# A two-helix interface with a DUF3368 protein

A tryptophan sat at the heart of this site, on a helix near the end of a DUF3368 domain-containing protein from Limosilactobacillus. Around it lay other aromatic and aliphatic side chains, several glutamates and an acidic tail. Our starting point was a 76-residue minibinder that met this surface with two helices.

Target sequence: MSTEGKSYQDLSADAQATALKSFIAFYVDQYKRESLEILGSEVDNGLISSINEILDQNSFMGRGELVAESLRLSKPYYEEILAKLPAINFTDDGEPVEDWQTAWESQEEELPTED

Starting binder: DEEEARRRAREEALELVRRLRRRIERRIAEARAAADDGDADDDDAERRLSSYFFQLIFLPFYAQRYYRRLLRRLRQ

The two are predicted to dock like this:
Amino acid sequence: MSTEGKSYQDLSADAQATALKSFIAFYVDQYKRESLEILGSEVDNGLISSINEILDQNSFMGRGELVAESLRLSKPYYEEILAKLPAINFTDDGEPVEDWQTAWESQEEELPTED
Amino acid sequence: DEEEARRRAREEALELVRRLRRRIERRIAEARAAADDGDADDDDAERRLSSYFFQLIFLPFYAQRYYRRLLRRLRQ
């Protein structure tokens, strides 16, 4: 019970804001770390296409400014993503139970590379 | 040369994205079908669908990492 946490949609409003901010910070870090050559129109999806377009338009900003701007402009897109990930758990304060990098790498390992 | 290596690495990464996307979407469909059957544990189905959706959303980032690894190998 204490190690299970809560999904995003079960969090208080304040905890949701905390969870959202940490997710966006992680997303922007991945966005800036990974060149976008492959993230062009051929690999887009509706949610991340909108987020990435806004990030591209504001790519001149430093990290902290970009995180804040992405939160302001793309909040509903990020919220939709978190709502679709009920297996990602958060503490009552909105911190991810498993840090974002570890979760991200675990999911990469589970990609269906075999038929 | 360098330009050719980049083109080949990009083509392979895009092909990987297309193949993985199809496989993930198939797994989503299978997980939903099992849930509709009424036999699946609701928590297990939710966990699997959540995992598949995570993979689908972030597939472009995973592909970019693959592209970089492949390009590094082609330069050796």

Every structure and outcome we discuss was computed, and none was measured. The binder's second helix lay across that tryptophan, the target's Trp104, while its first helix reached the target's Glu42 and Val43 and the tail from Pro112 to Asp115. Each variant carried one mutation in the binder and was compared with the template, meaning the best design up to that point.

## The acidic tail and the aromatic patch

We began with R23D, which was predicted to be deleterious. In the binder's first helix, Arg23 had hydrogen-bonded to the backbone of the target's Pro112 and Thr113 and formed a salt bridge with Asp115. Aspartate kept only a contact with Pro112. A short, negative side chain was probably a poor partner for backbone carbonyls and an acidic tail, and we kept arginine.

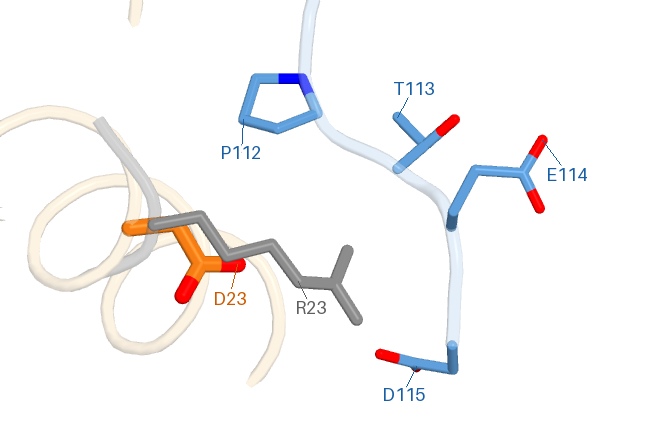
R23D beside the target's Pro112, Thr113, Glu114 and Asp115, with the old side chain gray, the new one orange and target residues blue. Here and below, any dashes link polar atoms that lie close in one sampled model; the text follows the consensus of the predictions, so the two can differ.

With F61N, in the second helix, predicted affinity decreased sharply. The binder's Phe61 had nestled against the target's Tyr27, Gln30, Tyr31 and Glu34. Asparagine hydrogen-bonded to Tyr27 and touched Leu36 and Trp104, but gave up the other partners, and the binder's Tyr62 lost its hold on Trp104. The new hydrogen bond apparently could not replace a broad ring among aromatic neighbors, so Phe61 stayed.

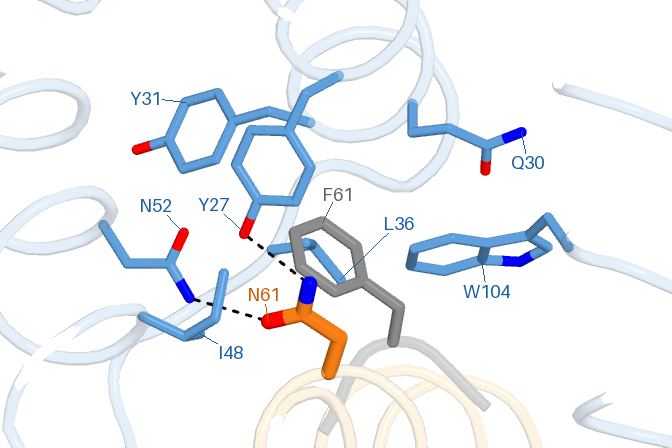
F61N with the target's Tyr27, Gln30, Tyr31, Leu36 and Trp104.

## Around the target's Val43 and Trp104

V17H scored above the template. Valine and histidine both rested against the target's Val43 from the first helix, so the local contacts did not explain the gain. Farther away, the binder's Ile57 picked up the target's Leu47, and its Gln64 hydrogen-bonded to the backbone of Glu34, which may reflect a small shift in how the binder sat. This variant became the template.

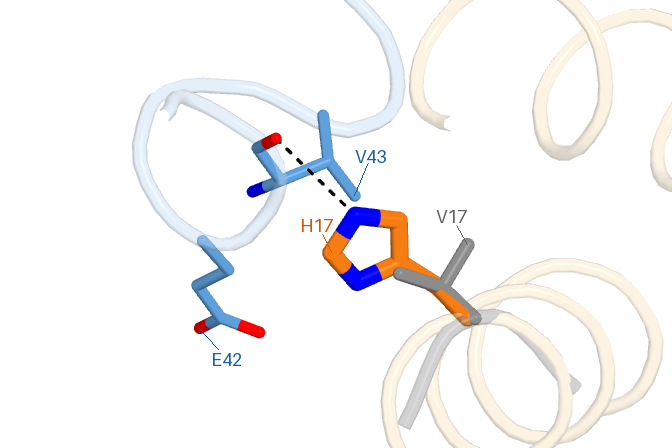
V17H next to the target's Glu42 and Val43.

The modelled interaction got stronger with F58V. From the second helix, Phe58 had reached the target's Phe23, Phe26, Tyr27 and Trp104, whereas valine touched only Trp104 and Glu108. Elsewhere, the binder's Phe53 gained the target's Ile81, Phe54 gained Trp100, and Arg21 hydrogen-bonded to the backbone of Asp44. Some contacts disappeared, including that of the binder's Ile57 with Leu47. Perhaps the smaller side chain let the neighboring rings settle better. We carried F58V forward together with V17H.

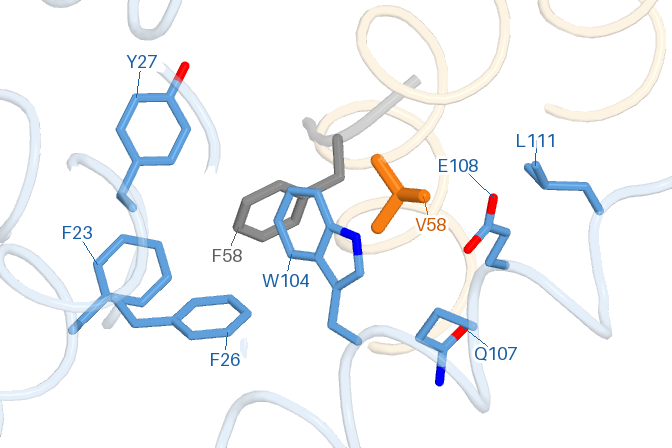
F58V among the target's Phe23, Phe26, Tyr27, Trp104 and Glu108.

## Beside the target's Leu111 and Pro112

I24E lowered predicted affinity. Ile24, in the first helix, had leaned on the target's Pro112, but glutamate left that ring and merely grazed Leu111. Despite new contacts elsewhere, the binder's Leu20 lost Thr113 and its His17 lost Val43. The likely cost was trading a nonpolar contact for a negative charge near an acidic tail. The template kept isoleucine.

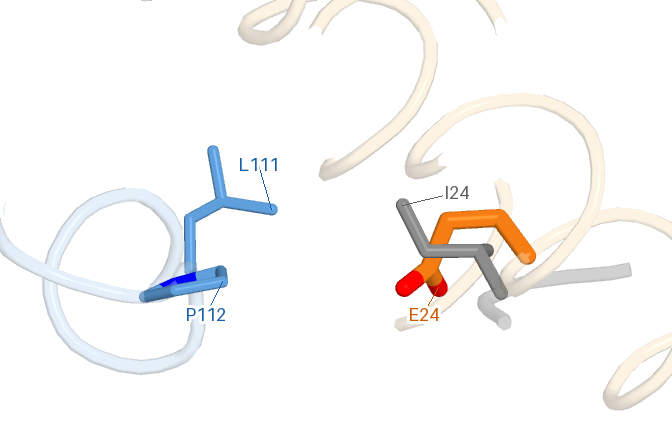
I24E beside the target's Leu111 and Pro112.

Q55L scored below the template. In the second helix, Gln55 had lain against the target's Gln107, Glu110 and Leu111 and hydrogen-bonded to Gln107. Leucine preserved those neighbors but could not make the hydrogen bond, and the binder's Phe54 also lost Trp100. This suggested that the amide mattered as well as the bulk, and Gln55 remained.

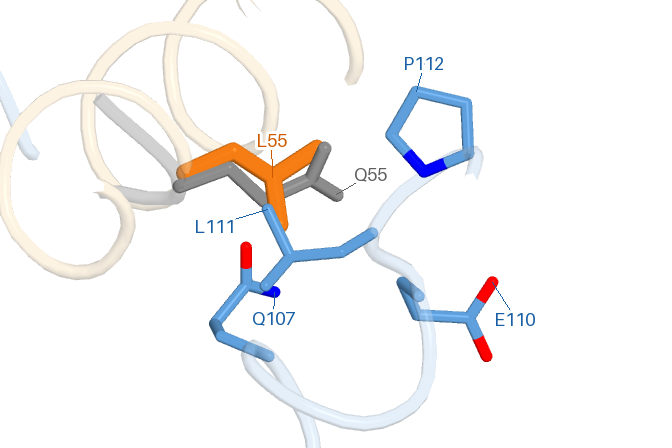
Q55L with the target's Gln107, Glu110, Leu111 and Pro112.

## Along the flanks and the hydrophobic floor

R18K was predicted to be neutral. In this template, the first helix's Arg18 only brushed the target's Glu42, and lysine found no consistent partner. There was seemingly little to lose here, and we left the template as it was.

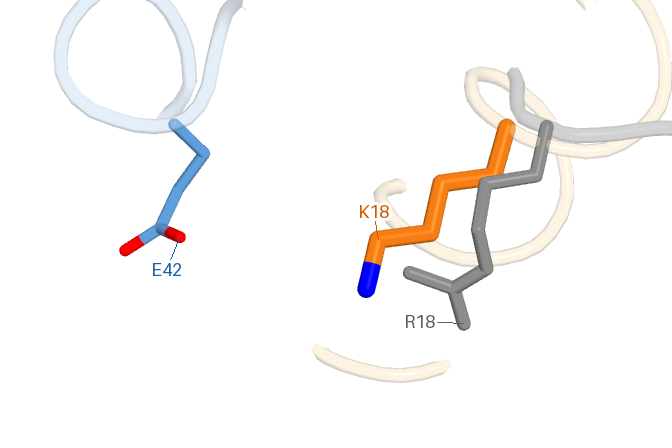
R18K near the target's Glu42.

I57V left predicted affinity about the same. Isoleucine and valine each met the target's Ile48 and Trp104 from the second helix, so the extra carbon appeared dispensable. With no advantage to valine, Ile57 stayed.

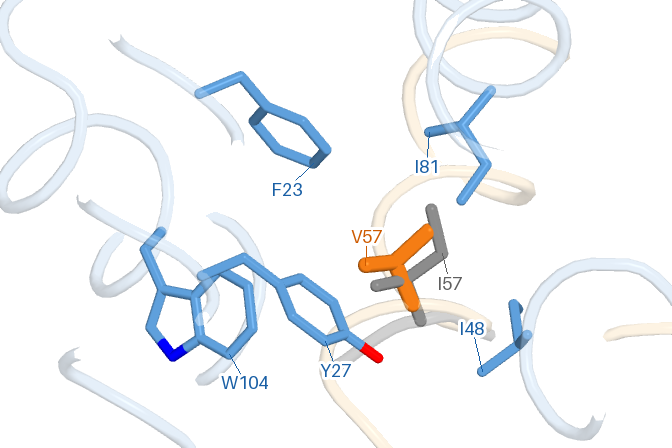
I57V among the target's Phe23, Tyr27, Ile48, Ile81 and Trp104.

R47L scored level with the template. Arg47, in the second helix, had made only glancing contact with the target's Met1 and Ala87. Leucine settled more firmly against Ala87, but that small nonpolar contact apparently added little, and the mutation was not adopted.

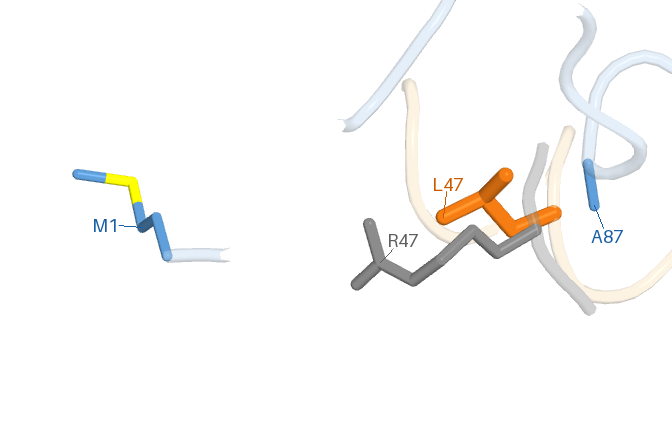
R47L near the target's Met1 and Ala87.

For S50D, the modelled interaction got much weaker. One helical turn farther along, the binder's Ser50 had fitted against the target's Leu85, Pro86 and Ala87, hydrogen-bonding to the Ala87 backbone. Aspartate retained only Pro86, while the binder's Glu46 lost Pro86 and its Phe54 lost Trp100. A larger, charged group that cannot normally donate a hydrogen bond probably did not fit this snug loop. We kept serine.

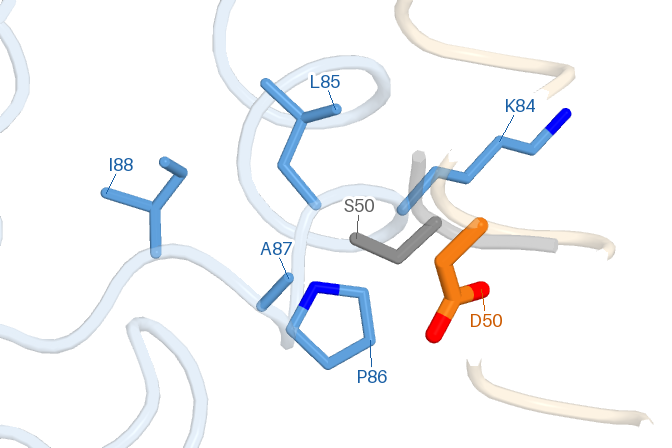
S50D against the target's loop from Lys84 to Ile88.

R10K made no appreciable difference to predicted affinity. From the first helix, Arg10 had touched the target's Ile38 and formed a salt bridge with Glu42, whereas lysine lay against Leu39 instead. Either the bridge was worth little or the new contact offset its loss. Arginine remained in the template.

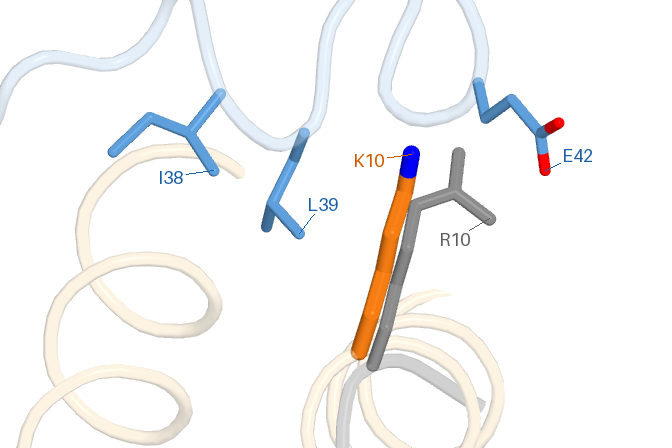
R10K with the target's Ile38, Leu39 and Glu42.

R68L was also predicted to be neutral. Late in the second helix, Arg68 had engaged the target's Glu34 through a salt bridge and a backbone hydrogen bond, while leucine scarcely reached it. Exposed ion pairs compete with water, which may explain why so visible an interaction counted for so little. The template was unchanged.

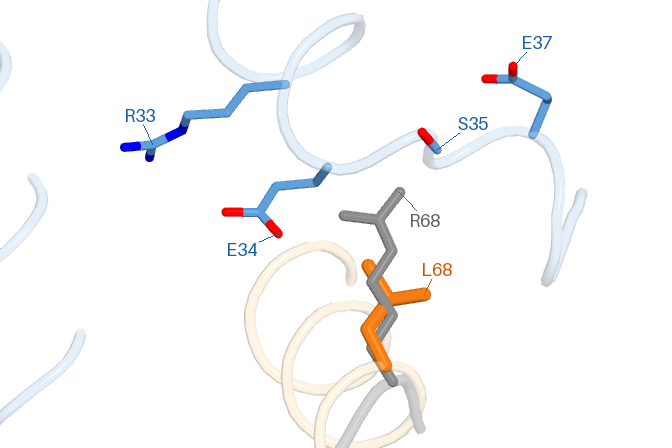
R68L near the target's Arg33, Glu34, Ser35 and Glu37.

## The first helix, from the target's tail to its Leu39

Predicted affinity decreased with R23F. Phenylalanine still touched the target's Pro112 but lacked the backbone hydrogen bonds and the Asp115 salt bridge of the binder's Arg23. The binder's Leu20 and Arg27 also let go of the tail. Since an uncharged ring scored below arginine, as aspartate had, repulsion alone seemed unlikely to be the whole story. Arg23 stayed.

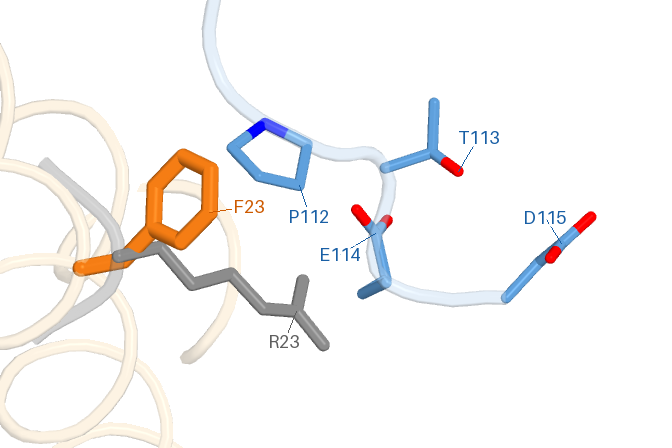
R23F beside the target's Pro112, Thr113, Glu114 and Asp115.

R23K scored on a par with the template. Lysine kept the salt bridge to the target's Asp115 and hydrogen-bonded to the backbone of Pro112 and Glu114, where arginine had used Pro112 and Thr113. Together, the variants at this position pointed to a need for a long, positive hydrogen-bond donor. Either residue served, and we retained arginine.

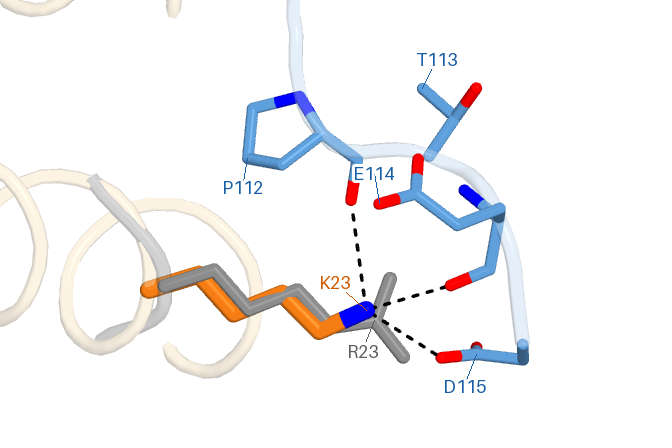
R23K with the target's tail from Pro112 to Asp115.

With L14F, the modelled interaction was essentially unchanged. The binder's Leu14 had rested on the target's Glu42, and phenylalanine met Leu39 and Val43 instead. Meanwhile the binder's Arg21 lost its hydrogen bond to Asp44, so gains and losses may have cancelled. Leucine was kept.

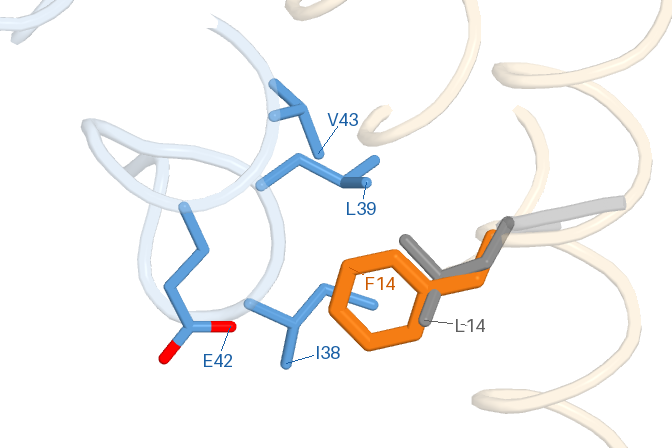
L14F among the target's Ile38, Leu39, Glu42 and Val43.

H17R was predicted to be neutral. Like the binder's His17, arginine lay against the target's Val43, and it added a hydrogen bond to the backbone of Leu39 without a clear benefit. Histidine had outscored valine and arginine now matched histidine, hinting that a larger, polar side chain suited this spot. His17 remained.

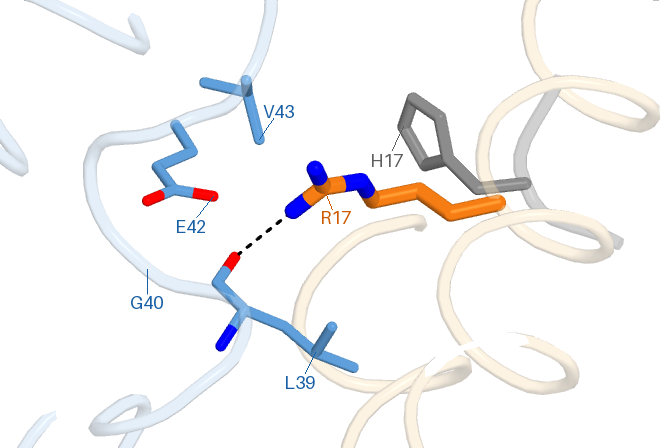
H17R with the target's Leu39, Gly40, Glu42 and Val43.

## The interface as a whole

The best design was V17H+F58V. It scored far above the starting binder, and its interface was predicted with confidence.

Final binder: DEEEARRRAREEALELHRRLRRRIERRIAEARAAADDGDADDDDAERRLSSYFFQLIVLPFYAQRYYRRLLRRLRQ

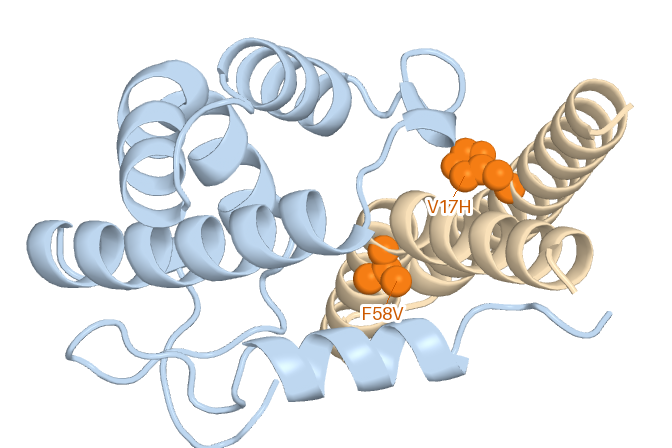
The final complex, with the target pale blue, the binder pale orange and the side chains that differ from the start shown as orange spheres.

So what did this target want? In the binder's second helix, the predictions favored a phenylalanine at position 61 against the target's Tyr27 and Tyr31, and a small hydrogen-bonding serine at 50 against the Leu85 to Ala87 loop. Replacing these with asparagine and aspartate, respectively, brought the largest predicted losses. They also favored glutamine at 55 for the target's Gln107, and compact valine over phenylalanine at 58, beside Trp104. Isoleucine and valine both served at 57. The binder's Phe53 and Phe54 lay against the target's hydrophobic surface too, although neither was varied.

In the first helix, the predictions favored arginine or lysine at position 23 and a nonpolar isoleucine at 24 to hold the target's tail, with histidine or arginine at 17 beside its Val43. Binder positions 10, 14, 18, 47 and 68 tolerated the substitutions tried, without gain. The changes to avoid, according to these models, were acidic residues at 23, 24 or 50, nonpolar replacements for the hydrogen-bonding side chains at 23 and 55, and a small polar residue in place of the ring at 61.